# Side-chain requirements of a minibinder against a DsrE family protein

The binder covers the C-terminal surface of a DsrE family protein from Alcanivoracaceae: a helix, an exposed strand edge and the tryptophan that ends the chain. All structures and changes in binding described here come from computation, not from laboratory measurement.

Target sequence: MNLLIARSAPARDTAVRDLADMALTLAAFAQPVTVLFSGAGVLSLLQDQHGDSELVEQLRNLPDFDIRCVAEAQAMTDQLGSDAPLIPVTPLSVSEVQALMHQATQVWGW

Starting binder, 63 residues: SIEDVKELVELVKEFPGKVFIIFDSEVIEILKEKFPEEYNSFSVEEEKDEDGEIIFYKIKKNN

Structure prediction before any mutation:
């Protein structure tokens, strides 16, 4: 499976948008895709994206295309608190993230 | 940024044999300039289109 790691806050740069486009492209070619929101990348899961409707639309497309969406559980606690994420994500422990890294055939996010 | 490349270097070292896909050539230039020993220890492949233009890089640390 292709593991795409969203590491940057959406306000900092375009990396999350570029990575979401790649995820959708890979899924359109029937490639297995998992998106991991890591560290500051979890800020993409905030409900309030300050009116950035294009970002919100891109992120909401991910589950609709059978893209597995996961996030570091500690980063979710630190950045979202008790708020529900913008899209459904599975929180992962550190050991689950390491297992995911071992399962990946290729890792993207740079 | 140099910090983004440092995070990449740490992950490449932590998961030997895992292939990392890099689109931004600036990442490769920062690796060469700021992390030369690590860069020289990594396997780096260029993936090119029909015209010979680089599409992306594959990097890994060999076992």
């Amino acid at each position: 499976m292709n593991l795409l790691i969203a590491r940057s806050a959406p306000a900092r740069d375009t990396a999350v948008r570029d990575l979401a486009d790649m995820a959708l492209t890979l899924a359109a070619f029937a490639q297995p895709v998992t998106v991991l929101f890591s560290g500051a990348g979890v800020l993409s899961l905030l409900q309030d994206q300050h009116g950035d409707s294009e970002l919100v639309e891109q992120l909401r497309n991910l589950p609709d295309f059978d893209i597995r969406c996961v996030a570091e559980a500690q980063a979710m606690t630190d950045q979202l608190g008790s708020d529900a994420p913008l899209i459904p994500v599975t929180p992962l422990s550190v050991s689950e993230v390491q297992a995911l890294m071992h399962q990946a055939t290729q890792v993207w996010g740079w | 940024s140099i910090e983004d490349v440092k995070e990449l270097v740490e992950l490449v070292k932590e998961f030997p044999g895992k292939v990392f896909i890099i689109f931004d050539s600036e990442v490769i230039e920062i690796l060469k300039e700021k992390f030369p020993e690590e860069y020289n220890s990594f396997s780096v492949e260029e993936e090119k289109d029909e015209d010979g233009e680089i599409i992306f890089y594959k990097i890994k640390k060999n076992n």

The binder's first helix lies against target Arg7 and Trp110, the following loop meets target Met101 and His102, and its first strand pairs with the target strand at Val107. Each variant is made from, and compared with, the best design so far, called the parent.

## The paired strand and the loop before it

The first variant carries Val19→Ile in the binder's strand, where valine forms backbone hydrogen bonds with target Val107. Predicted affinity is essentially unchanged, and valine stays. Isoleucine preserves the pairing and also touches target Gln106. Both residues are β-branched and suit a strand, so the extra methylene probably adds little.

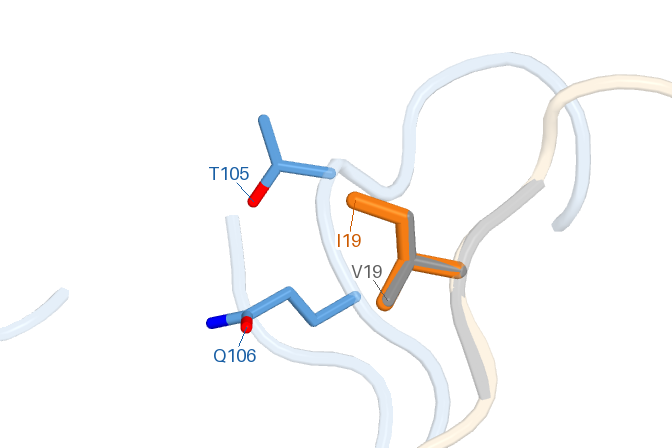
Val19→Ile beside target Thr105 and Gln106, with the old side chain in gray, the new one in orange and target residues in blue. These views use one predicted model apiece and draw its polar contacts as dashes; only those that persist from model to model count as bonds in the text.

Lys18→Gln is combined with Phe20→Leu. Lys18 hydrogen-bonds to the backbone of target Met101, His102 and Ala104, while Phe20 rests against target Met101, Val107 and Trp110. Predicted affinity falls sharply, and the complex cannot be modelled reliably. Glutamine lacks the charge that suits backbone carbonyls at a helix end, and leucine offers less surface than a ring. Either loss could be responsible.

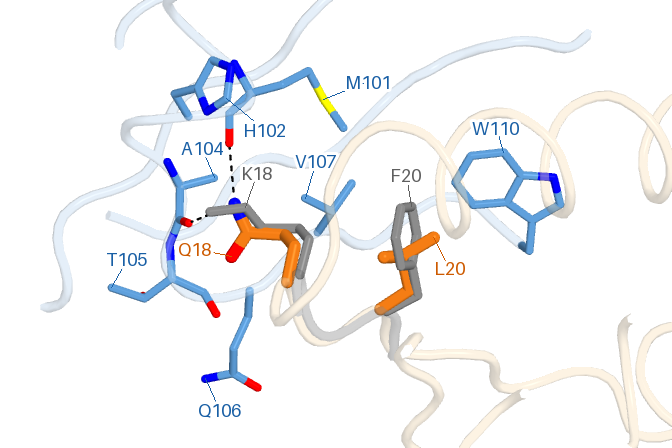
Lys18→Gln and Phe20→Leu with target Met101, His102, the stretch from Ala104 to Val107, and Trp110.

## The face toward target Met101 and Trp110

Leu11→Phe and Phe15→Met alter a helix residue that touches target Trp110 and a loop residue that lies against target Met101 and His102. The pair is computed to be unfavorable. No dependable binding arrangement emerges, so contacts cannot explain the decline. Both new residues are hydrophobic, which suggests that shape matters too.

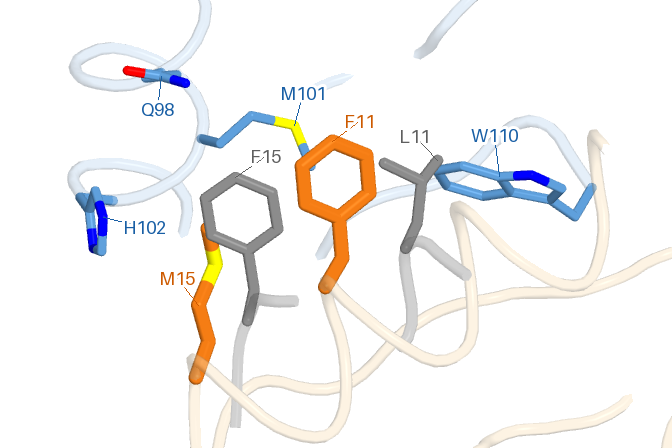
Leu11→Phe and Phe15→Met near target Gln98, Met101, His102 and Trp110.

Leu8→Ala and Leu11→Asp replace two binder leucines that flank target Trp110. A large fall in predicted affinity follows, and the binder's placement becomes uncertain. Alanine removes nonpolar bulk and aspartate brings a charge to a hydrophobic patch, so the indole probably loses much of its cover.

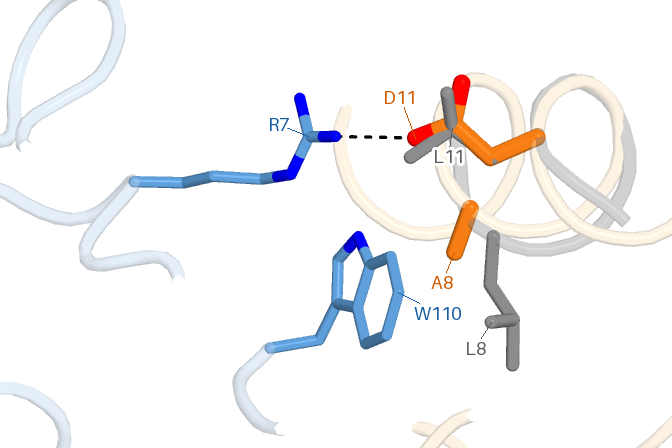
Leu8→Ala and Leu11→Asp near target Arg7 and Trp110.

Leu11→Tyr changes only the second of these leucines, whose target partner is Trp110. Predicted affinity rises, and this variant becomes the parent. Tyrosine keeps the tryptophan contact and extends to target Ile5 and Met101, although binder Phe23 loses its backbone hydrogen bond with Trp110. The longer side chain appears to fill space that leucine leaves open. Because phenylalanine here was accompanied by another replacement, the roles of ring and hydroxyl cannot be separated.

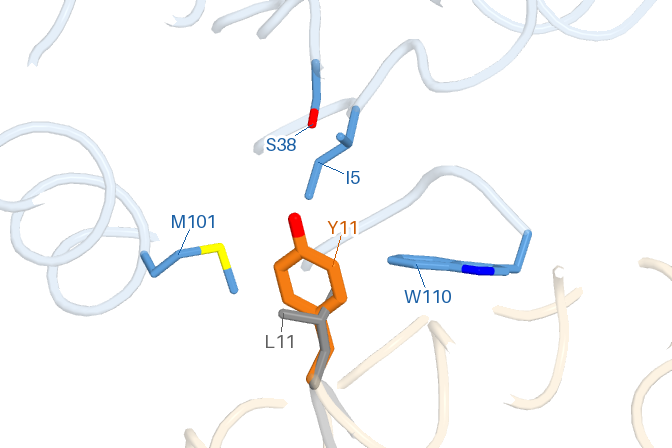
Leu11→Tyr among target Ile5, Ser38, Met101 and Trp110.

The next variant joins Glu7→Leu with Tyr11→Ser. Binder Glu7 forms a salt bridge with target Arg7 and touches Trp110, and Tyr11 spans target Ile5, Met101 and Trp110. The combination is computed to be strongly unfavorable, with no trustworthy model of the complex. Leucine cannot supply the ion pair, and serine is probably too short to fill the tyrosine's space.

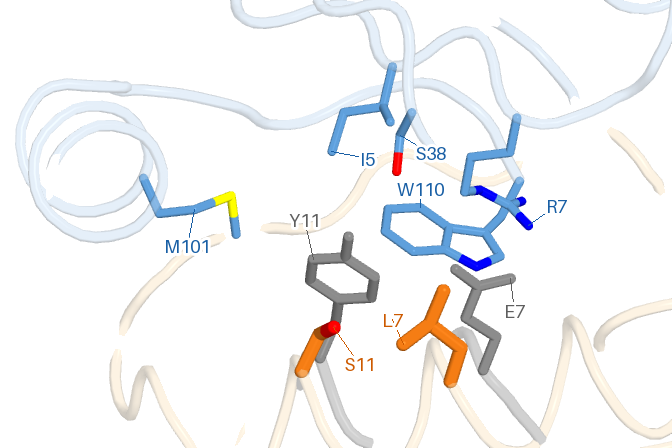
Glu7→Leu and Tyr11→Ser with target Ile5, Arg7, Ser38, Met101 and Trp110.

Leu8→Tyr is paired with Phe15→Ile. In the parent, Leu8 touches target Trp110 and Phe15 lies along target Gln98, Met101 and His102. Predicted affinity falls steeply, and the binder's position is unresolved. Tyrosine may crowd the indole, or branched isoleucine may fit the target helix less well than a flat ring.

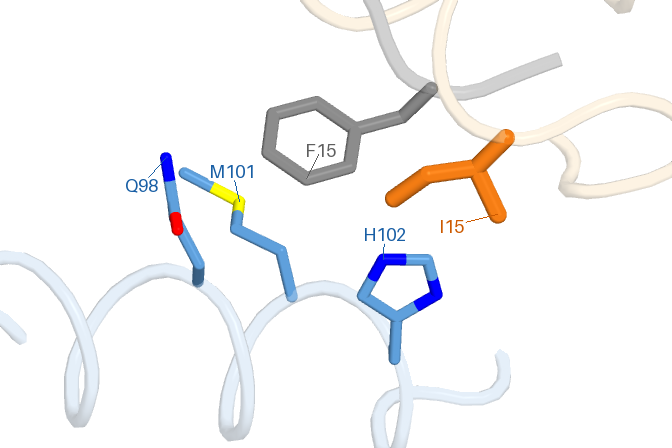
Phe15→Ile beside target Gln98, Met101 and His102.

Phe15→Tyr and Phe23→Glu act on opposite ends of the binder's strand. Phe15 contacts target Gln98, Met101 and His102, and Phe23 contacts target Met22 and Trp108. This pair is computed to be favorable, and both replacements enter the parent. Tyr15 stays against Met101 and His102, Glu23 only grazes target Met22, Trp108 and Trp110, and binder Glu14 loses its hydrogen bond to target Gln98. These contacts do not explain the gain, and neither replacement can be credited alone.

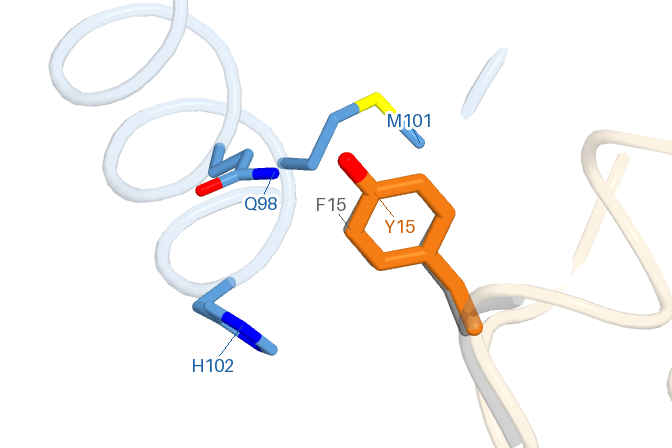
Phe15→Tyr beside target Gln98, Met101 and His102.

Tyr11→Glu and Ile22→Thr affect two binder residues touching target Trp110, with Tyr11 also reaching Ile5 and Met101. The result is a large fall in predicted affinity and an ill-defined complex. Both replacements add polarity around a nonpolar surface, where the cost of shedding water is unlikely to be repaid.

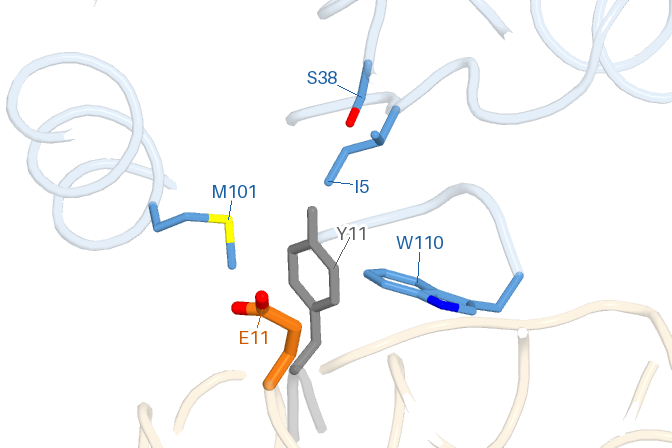
Tyr11→Glu among target Ile5, Ser38, Met101 and Trp110.

## The charged contacts

In Glu7→Arg with Lys18→Pro, the old glutamate pairs with target Arg7 and touches Trp110, and the old lysine hydrogen-bonds to the backbone of target Met101, His102 and Ala104. The variant is computed to be highly unfavorable, and its binding mode is uncertain. Arginine would face a like charge, while proline has no hydrogen-bond donor and restricts the loop.

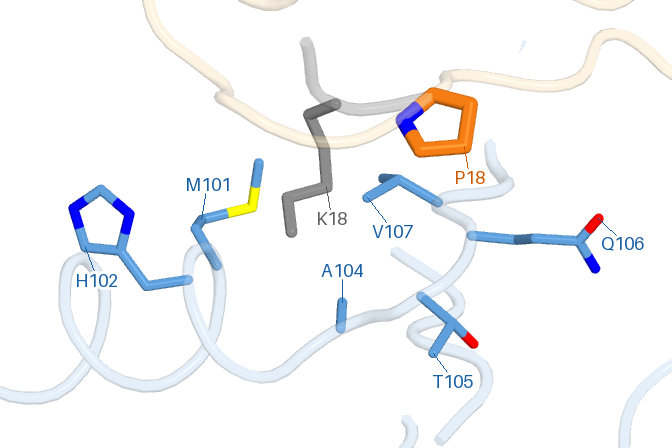
Lys18→Pro, with the variant laid onto the parent's pose, near target Met101, His102 and Ala104 to Val107.

Asp4→Lys and Glu7→Lys reverse two charges on the binder's first helix. Both acids form salt bridges with target Arg7, and Asp4 also pairs with target Arg12 and hydrogen-bonds to Trp110 through a backbone contact. Predicted affinity falls substantially. Lys4 merely touches Trp110, Lys7 finds no stable partner, and binder Tyr11 leaves target Ile5, although binder Glu23 gains a backbone hydrogen bond with Trp110. Exchanging attraction for repulsion near the arginines is the likely cause.

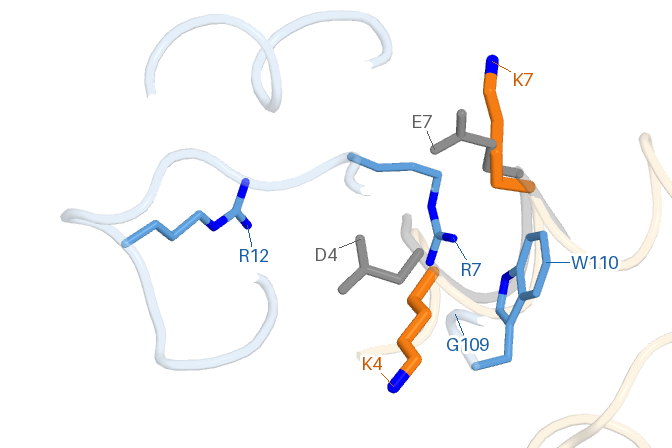
Asp4→Lys and Glu7→Lys near target Arg7, Arg12, Gly109 and Trp110.

## The strand and its neighboring side chains

Leu8→Met and Ile22→Ala change two binder side chains that sit against target Trp110. Predicted affinity falls. Both new residues still touch the tryptophan, but binder Glu7 no longer does. Binder Glu23 gains a backbone hydrogen bond with Trp110, and binder Phe56 reaches target Trp108. Despite these additions, flexible methionine and small alanine may enclose the indole less snugly.

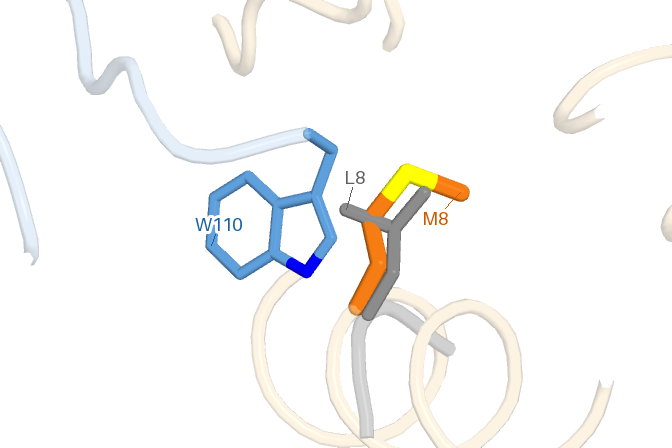
Leu8→Met beside target Trp110.

Val19→Ser and Phe20→Tyr are adjacent in the strand, where Val19 pairs with the backbone of target Val107 and Phe20 contacts target Met101, Val107 and Trp110. Together they are computed to be favorable, giving a new parent. Ser19 pairs with the backbone of target Thr105 as well as Val107, while Tyr20 retains only Val107. Binder Tyr15 gains contact with target Gln98, and binder Lys18 meets Thr105 but loses its hydrogen bond to His102. Binder Glu7 leaves Trp110. Longer strand pairing may underlie the gain, though neither replacement is isolated.

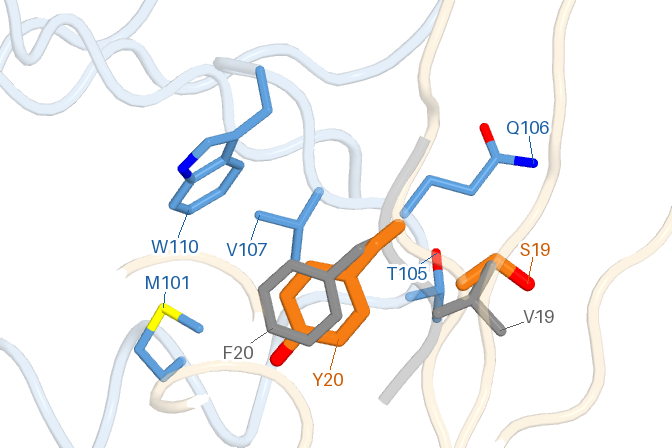
Val19→Ser and Phe20→Tyr with target Met101, Thr105, Gln106, Val107 and Trp110.

## Contacts with the target helix

Tyr15→Asn replaces the binder ring lying along target Gln98, Met101 and His102. Predicted affinity falls markedly, and no reliable complex is obtained. As a single replacement, it shows that the model is sensitive to this position. Small, polar asparagine probably cannot cover the helix as phenylalanine and tyrosine do, consistent with the declines in the variants containing methionine or isoleucine here.

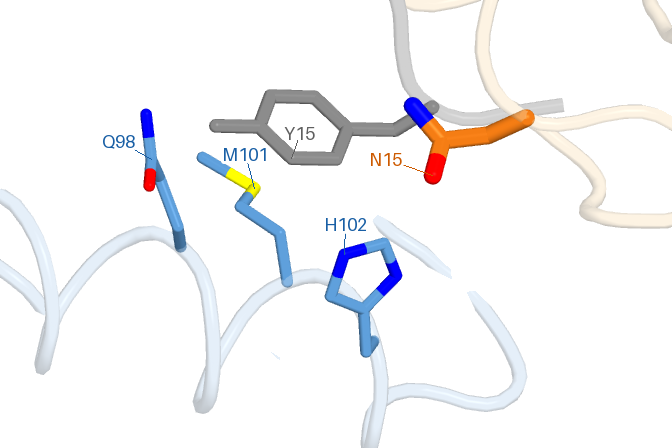
Tyr15→Asn beside target Gln98, Met101 and His102.

Glu14→Gln removes the charge from a binder residue that only brushes target Gln98. The replacement is computed to be about neutral, and the parent keeps glutamate. Glutamine makes the same marginal contact, suggesting that the charge contributes little at this edge of the interface.

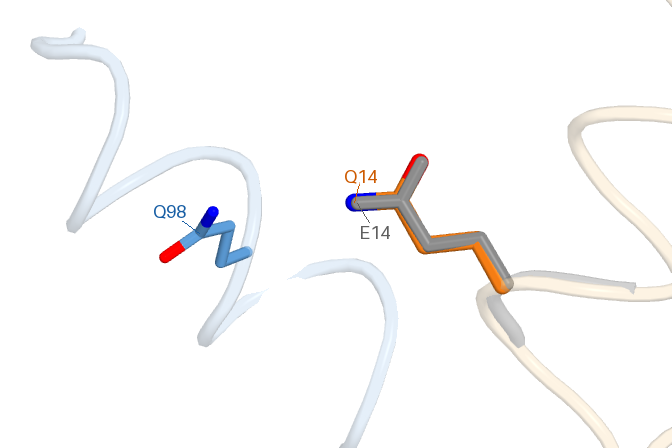
Glu14→Gln beside target Gln98.

## Around the target's terminal tryptophan

Ile22→Tyr enlarges a binder strand residue that touches target Trp110. This proves strongly unfavorable in the computation. Tyrosine still meets the tryptophan, and binder Phe56 gains contacts with target Met22 and Trp108, but binder Lys18 loses its hydrogen bond to the Ala104 backbone. The ring may be too bulky and shift the binder. Since the variants with threonine or alanine here also decline, isoleucine may be close to the preferred size and polarity.

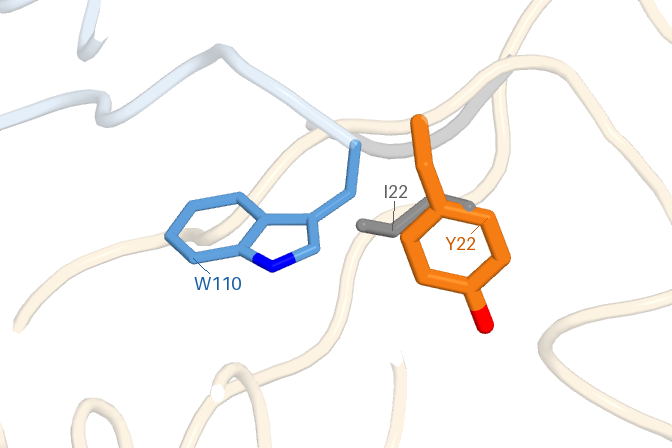
Ile22→Tyr beside target Trp110.

Tyr11→Leu and Glu23→Phe restore two starting residues. Tyr11 contacts target Ile5, Met101 and Trp110, whereas Glu23 lightly touches target Met22 and Trp110. Predicted affinity falls. Leu11 reaches only Trp110, and binder Ile21 loses contact with target Gln106, even as Phe23 regains Met22, Trp108 and the backbone hydrogen bond with Trp110. The decline agrees with the earlier preference for tyrosine at position 11, although position 23 may also contribute.

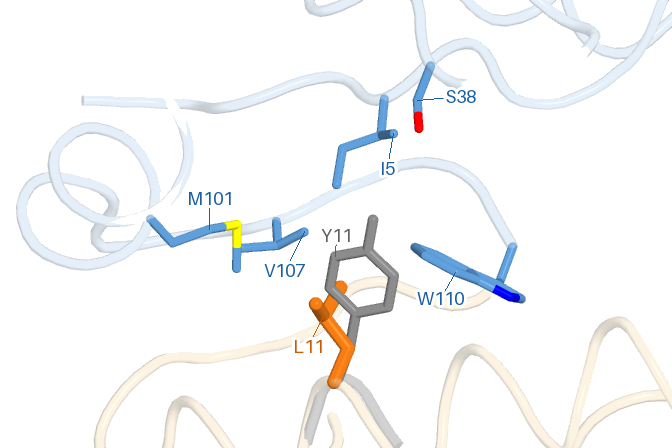
Tyr11→Leu among target Ile5, Ser38, Met101, Val107 and Trp110.

Asp4→Ile is combined with Val27→Phe in the binder's second helix. Asp4 forms salt bridges with target Arg7 and Arg12 and a backbone hydrogen bond to Trp110, which Val27 only skims. The fall in predicted affinity is large. Ile4 touches Arg7 and Trp110 without those polar bonds. Phe27 settles against Trp110, while binder Leu8 and Tyr11 lose it. Tyr11 also leaves target Ile5 for Val107 and the Ala104 backbone, and binder Lys18 regains its hydrogen bond to target His102. Lost charge pairing, crowding by the new ring, or both could account for the outcome.

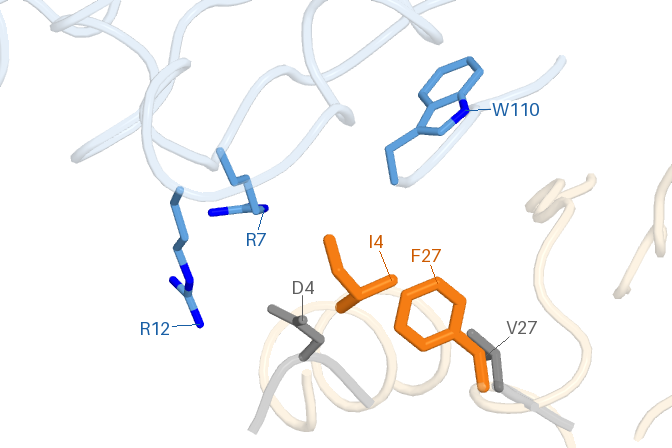
Asp4→Ile and Val27→Phe near target Arg7, Arg12 and Trp110.

## The resulting design

The best design carries Leu11→Tyr, Phe15→Tyr, Val19→Ser, Phe20→Tyr and Phe23→Glu. Its predicted affinity is far higher than that of the starting binder, and its interface is modelled with confidence.

Final binder: SIEDVKELVEYVKEYPGKSYIIEDSEVIEILKEKFPEEYNSFSVEEEKDEDGEIIFYKIKKNN

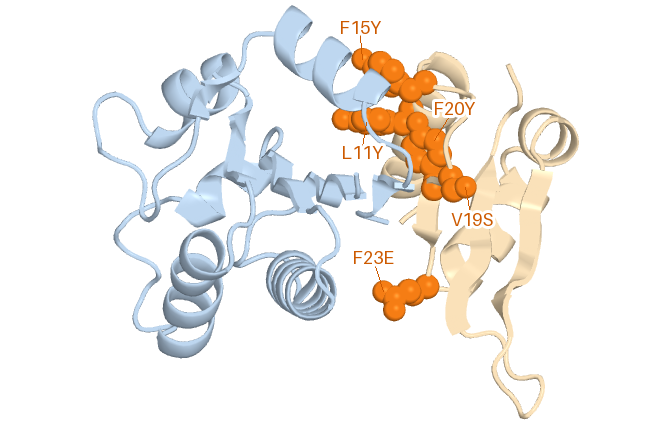
The final complex, with the target in pale blue, the binder in pale orange and side chains that differ from the start as orange spheres.

## What the predictions favor

The predictions favor close nonpolar packing around target Trp110, supplied by binder Leu8, Ile22 and Tyr11, with the tyrosine also reaching target Ile5 and Met101. They favor an aromatic ring at binder position 15 against target Gln98, Met101 and His102. Single replacements support the choices at positions 11, 15 and 22, while the evidence for Leu8 comes from pairs.

Paired replacements also point to acids at binder positions 4 and 7, facing the target arginines, and to lysine at position 18, facing the backbone at the end of the target helix. Binder residues 19 and 21 pair with the target strand through their backbones. Position 19 accepts valine, isoleucine or, alongside Tyr20, serine, and position 14 accepts glutamate or glutamine.

The changes to avoid, by these predictions, are positive charge or loss of the acids near target Arg7 and Arg12, small or charged residues at binder position 11, loss of the ring at position 15, and a bulky ring at position 22. Additional contact with Trp110 is not expected to help if it displaces the side chains already fitted around it.